The target is a secreted protein from the fungus Fusarium, or possibly one domain of it. Its site combines an exposed tryptophan, a loop stretch running from a proline and a glutamate through several small residues, and a helix bearing acidic and aromatic side chains. The binder is a 92-residue minibinder. All structures and outcomes here are model predictions, so experiments might show something different.

Target sequence: MRFTGITAVFLAALVTDHVHANERCTNQLTNDWSRRYEAWSNSWVPNVDAVCGNLWSNLGQYPECAGVNDQYCGYDNGGSSLVWAFTTGSGCEARSVMDSWYWATKNQWGNIDCRQG

Starting binder sequence: QLFPAIRSIRDFVKQERRFVAALRSLAIYESSSNPSAPPRRRRYKKLSPEDRRDIRRFRRQLRSFLKRMKLSKSERAAVNRFISVVEAVLRL

At the start, the binder's first and third helices flank target W33 and also meet target P63 and E64. A long binder loop covers target D99, Y102 and W103, and its R42 forms a salt bridge with target E64. Every change is made in the binder, on top of the running best, which is initially the starting design.

The first trial, I9→M/S31→L/V85→I, is predicted to bind more weakly. M9 still lies against target W33, L31 makes no lasting contact, and the larger I85 adds target A66 to its contacts with P63 and E64. Meanwhile the binder's loop rearranges, with P39 leaving target D99 and Y102, and R41 losing its hydrogen bond to target N58. These losses may outweigh the added contact.

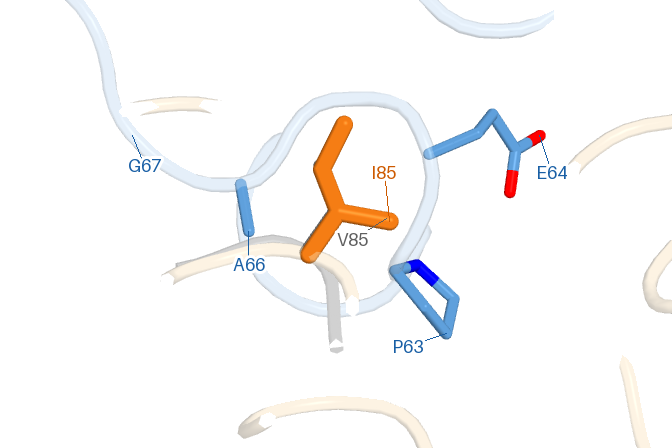
V85→I beside target P63, E64, A66 and G67, with the old side chain in gray, the new one in orange and the target's residues in blue. Here and below, any dashes link polar atoms that lie close in one sampled model; the discussion ignores those that don't recur across predictions.

With L23→V/R81→E/L92→D, the predicted effect is strongly negative, and the model cannot place the binder reliably. Both leucines previously touched target P63, while R81 hydrogen-bonded to target S34, N69 and the backbone of W33. Shrinking one leucine and adding two acids near an already acidic site plausibly costs both nonpolar contact and charge compatibility.

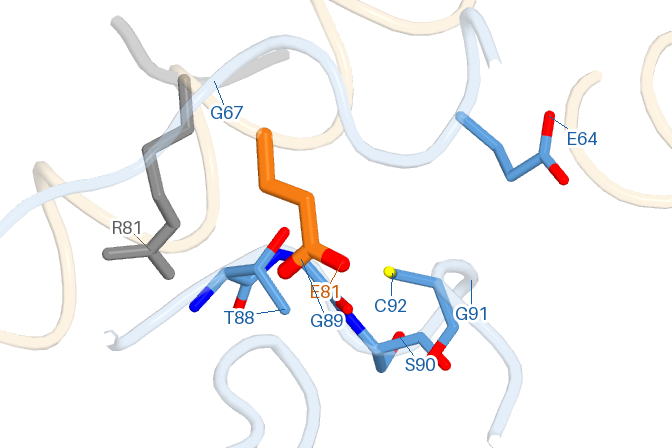
R81→E laid onto the earlier design's pose, near target G67, T88 and G89.

P39→I/R41→F/R42→Y is predicted to bind far more weakly, again with no dependable model of the complex. P39 lay across target D99, Y102 and W103, R41 hydrogen-bonded to target N58, and R42 paired with target E64 and S96. Aromatic rings cannot replace a salt bridge, so the loss of the arginines is a likely cause, though the three changes are not separated.

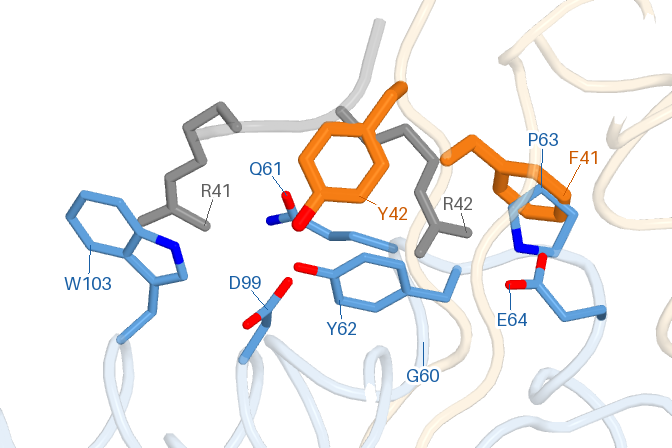
R42→Y and R41→F laid onto the earlier design's pose, near target Y62, E64, D99 and W103.

For A77→D/A78→G/R81→I, the predicted effect is positive, and this design becomes the running best. I81 gives up the arginine's hydrogen bonds but keeps contact with target G67 and T88. G78 only grazes target W33, and D77, like the alanine before it, only grazes target N69. On the binder's first helix, F12 and E16 now meet target W33, and E16 hydrogen-bonds to target S90. Smaller side chains on the third helix may let the first settle closer, but no single change can take the credit.

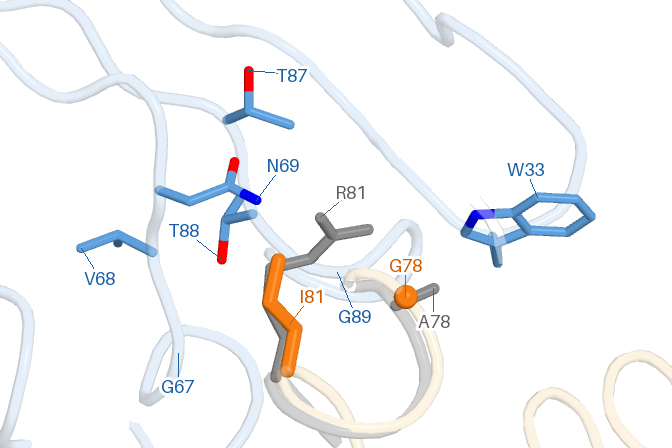
R81→I and A78→G with target W33, G67, N69 and T88.

The variant R41→P/Y44→R/E75→I is predicted to bind much more weakly. P41 meets target Q61 and Y62, R44 adds a hydrogen bond to the backbone of target G60, and I75 stays on target W33. However, the binder shifts as a whole, and its P39 leaves target D99 and Y102. Proline restricts the backbone and may force the loop into a less suitable shape.

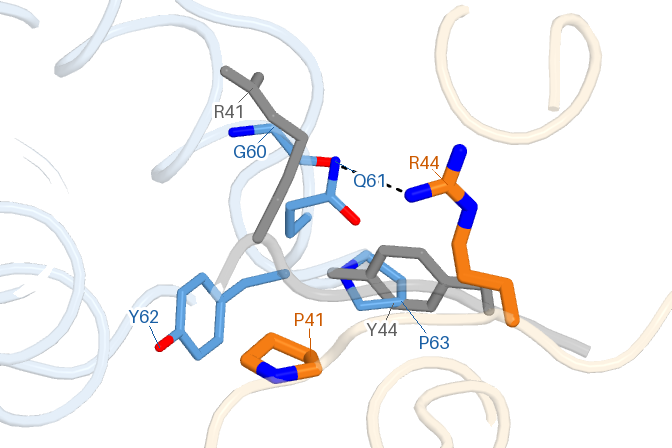
Y44→R and R41→P near target G60, Q61, Y62 and P63, with the old binder laid onto the new pose.

V13→Y/V85→L has a large negative predicted effect. Y13 keeps the contact with target D32, and L85 reaches target P63 as well as E64. Elsewhere, binder E16 and S74 lose interactions with target W33, and binder V20 leaves target G91. The bulkier side chains may prop the helices away from the surface, which would also fit the earlier result with I85.

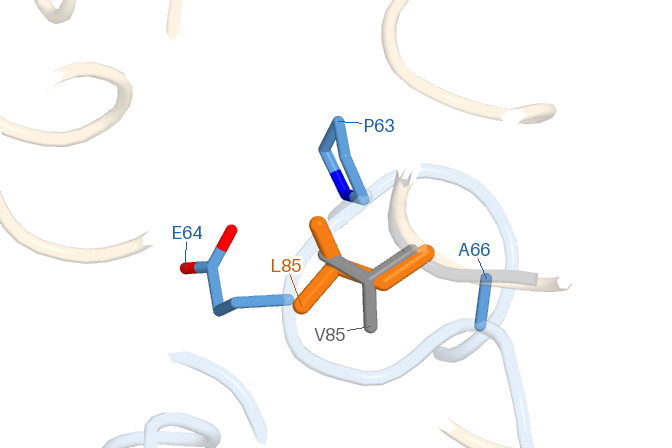
V85→L beside target P63, E64 and A66.

With S84→D/A88→S, predicted binding is essentially unchanged. D84 touches target G67 where the serine touched A66, and S88 stays against target P63. Serine is close to alanine in size, which probably explains why it is tolerated. The running best stays as it is.

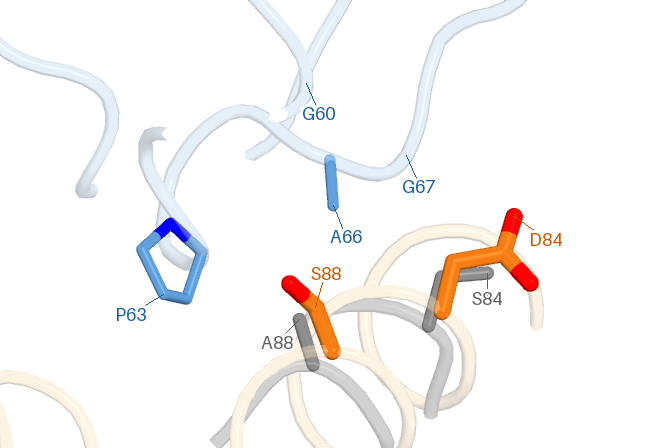
A88→S and S84→D near target P63, A66 and G67.

R41→T/A88→W/V89→L is predicted to bind more weakly. W88 spreads over target Q61, P63 and A66 and hydrogen-bonds to the backbone of G60, while T41 and L89 lose the faint contacts their predecessors had. Binder E16 loses its bond to target S90, and binder P39 leaves target D99 and Y102. The large ring may gain its local contacts at the expense of the overall fit.

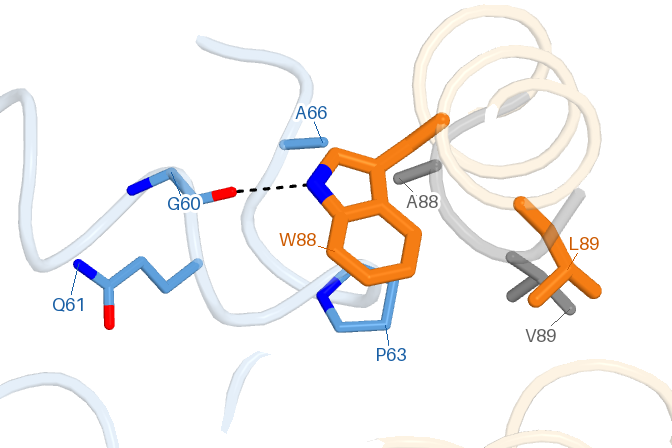
A88→W and V89→L near target G60, Q61, P63 and A66.

The predicted effect of E16→M/P39→Y/I81→L is neutral, so it is not carried forward. M16 stays on target W33 but cannot keep the hydrogen bond to S90. Y39 trades target W103 for a hydrogen bond to N107, and L81 adds target V68 to G67 and T88. Gains and losses seem to balance, and either branched nonpolar side chain appears acceptable at binder position 81.

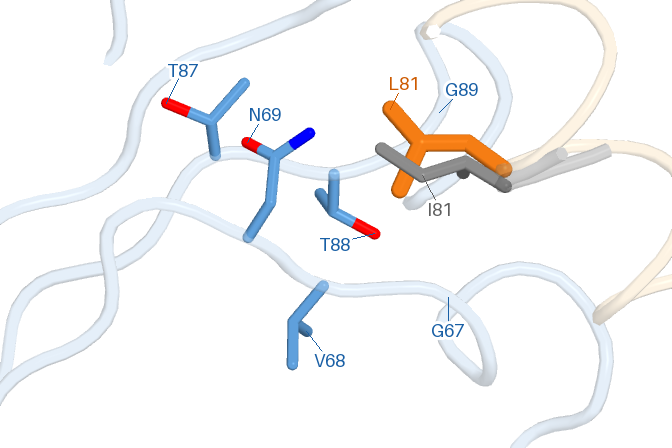
I81→L beside target G67, V68 and T88.

E16→M/R17→S/Y44→Q has a negative predicted effect. M16 again lacks the bond to target S90, S17 loses a marginal contact with target D32, and Q44 no longer covers target P63. Binder R42 also loses target Y62 and its salt bridge to E64. Since M16 was part of a neutral trial, suspicion falls on the other two changes, especially the loss of a tyrosine ring that may steady the loop against the target's proline.

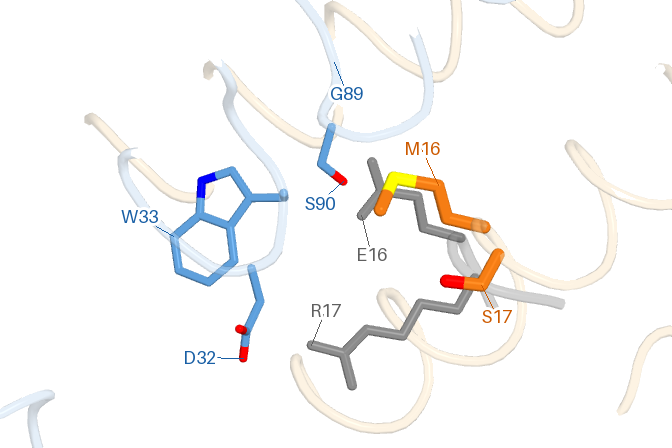
E16→M and R17→S near target D32, W33 and S90.

V20→L/S74→E is predicted to bind about as tightly as the running best and is set aside. L20 still meets target G91, and E74 keeps the backbone hydrogen bond to target W33 while losing the bond to N31. Binder Y29 gains a hydrogen bond to target E93 as binder R24 loses one to G91, an apparently even exchange.

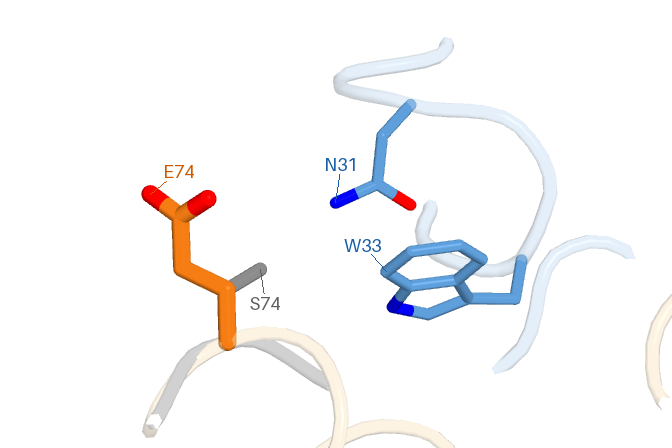
S74→E beside target N31 and W33.

For P39→S/Y44→H/L92→K, the predicted effect is negative. S39 replaces the proline's broad contact with a backbone hydrogen bond to target W103. H44 and K92 both still touch target P63, but binder L23 leaves P63 and E64, and binder R42 loses its bond to target S96. More polar side chains probably make a poorer cover for the target's nonpolar proline ring.

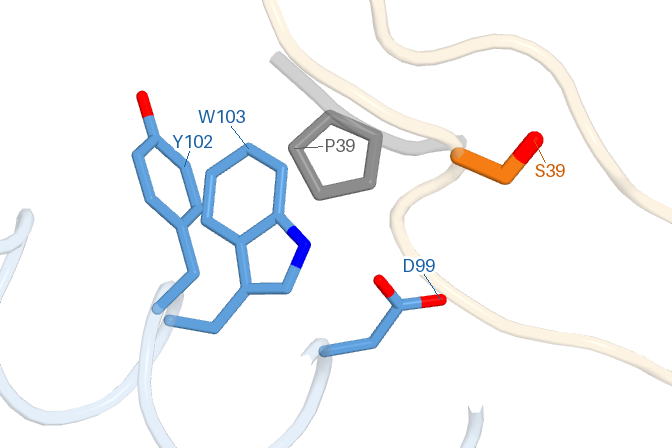
P39→S beside target D99, Y102 and W103.

E16→Q/G78→A/A88→F is predicted to bind far more weakly. Q16 keeps the bond to target S90 but leaves W33, which the restored A78 now touches. F88 spreads over target Q61, P63 and A66, and binder L92 loses P63. As with tryptophan, a large ring at position 88 may crowd this patch, although the contacts do not explain the size of the drop.

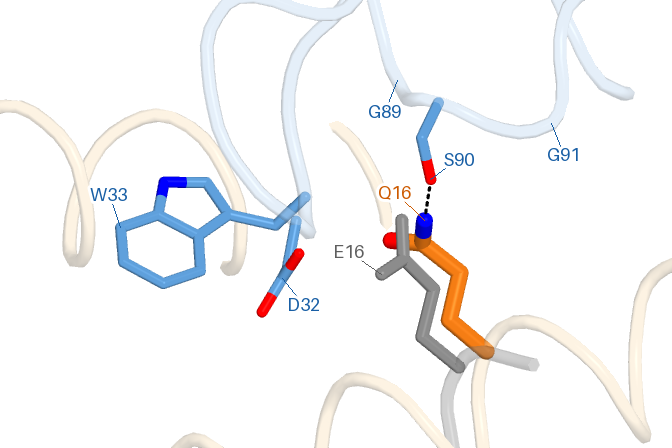
E16→Q near target D32, W33 and S90.

P35→D/S48→T makes no appreciable difference to predicted binding and is not kept. D35 forms a salt bridge with target R115 where the proline had no stable contact, and T48 remains off the interface. A salt bridge at an exposed edge competes with water, which may be why it adds so little.

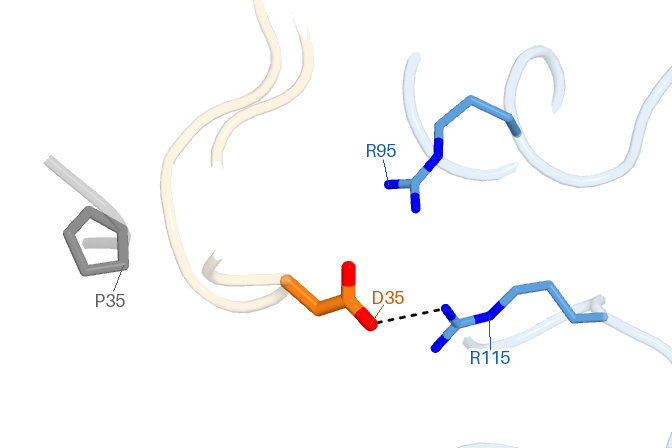
P35→D near target R95 and R115, with the old binder laid onto the new pose.

With V20→L/E75→M/S84→E, the predicted effect is neutral, and the running best stands. L20 and M75 keep their predecessors' contacts with target G91 and W33, and E84 touches target G67 as well as A66. Binder I9, L23 and R24 give up contacts with target W33, P63 and G91, respectively. The three changed positions appear tolerant of these longer side chains.

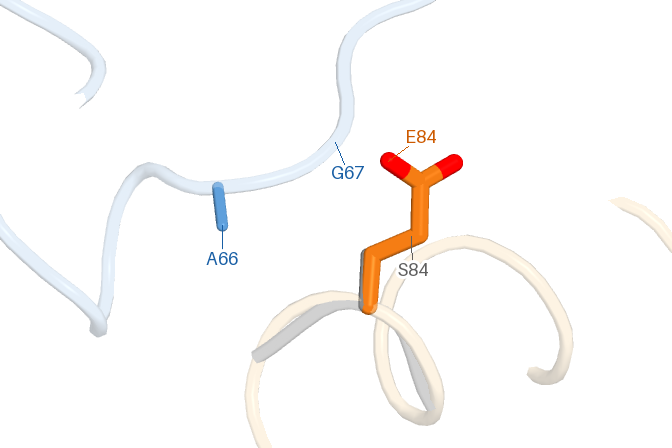
S84→E beside target A66 and G67.

P39→K/S74→I is predicted to bind more tightly and becomes the running best. Both new residues make less direct contact: K39 only brushes target W103, and I74 loses the hydrogen bonds to target N31 and W33. The gains lie elsewhere, as binder V13 meets target W33, Y29 hydrogen-bonds to target E93, and R41 regains target N58, although E16 leaves target W33. Removing the proline may let the loop reseat, but other replacements there brought no predicted gain in their trials, so the lysine's charge near target D99, or I74, may matter too.

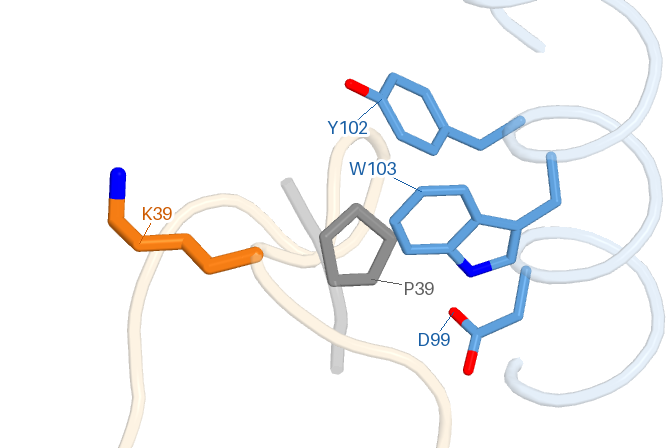
P39→K beside target D99, Y102 and W103.

The best design overall carries P39→K/S74→I/A77→D/A78→G/R81→I. It is predicted to bind more tightly than the starting design, and its interface is modelled with confidence.

Final binder sequence: QLFPAIRSIRDFVKQERRFVAALRSLAIYESSSNPSAPKRRRRYKKLSPEDRRDIRRFRRQLRSFLKRMKLSKIERDGVNIFISVVEAVLRL

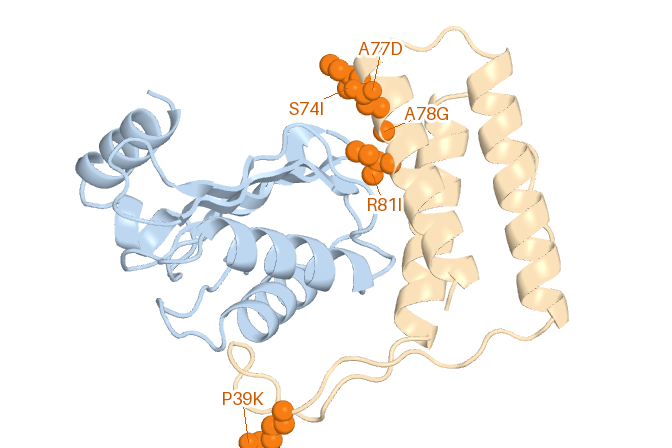
The whole final complex, with the target in pale blue, the binder in pale orange and the side chains that differ from the start as orange spheres.

The predictions favor a binder that surrounds two nonpolar features of the target, though each preference is inferred from changes made in groups. Target W33 is enclosed by binder I9, F12, V13 and E75, with a glycine nearby at 78. Target P63 is covered by binder L23, Y44, A88 and L92, with V85 against neighboring E64. This patch appears to want the tyrosine and both leucines, valine at 85, and alanine or serine at 88. Isoleucine or leucine at binder position 81 suits target G67 and T88.

Around these patches, the models favor arginines facing the target's acids: binder R17 with D32, R24 with E93, and R42 with E64 and D99. Binder R41 adds hydrogen bonds to target N58 and Q61, while binder A37 and P38 rest on the target's aromatic helix face. Binder positions 20, 35 and 84 look more forgiving. The predictions argue against extra bulk at 85, aromatic rings at 88, charge at 92, and replacing R41, R42 or Y44, even where the new side chain makes more contacts of its own.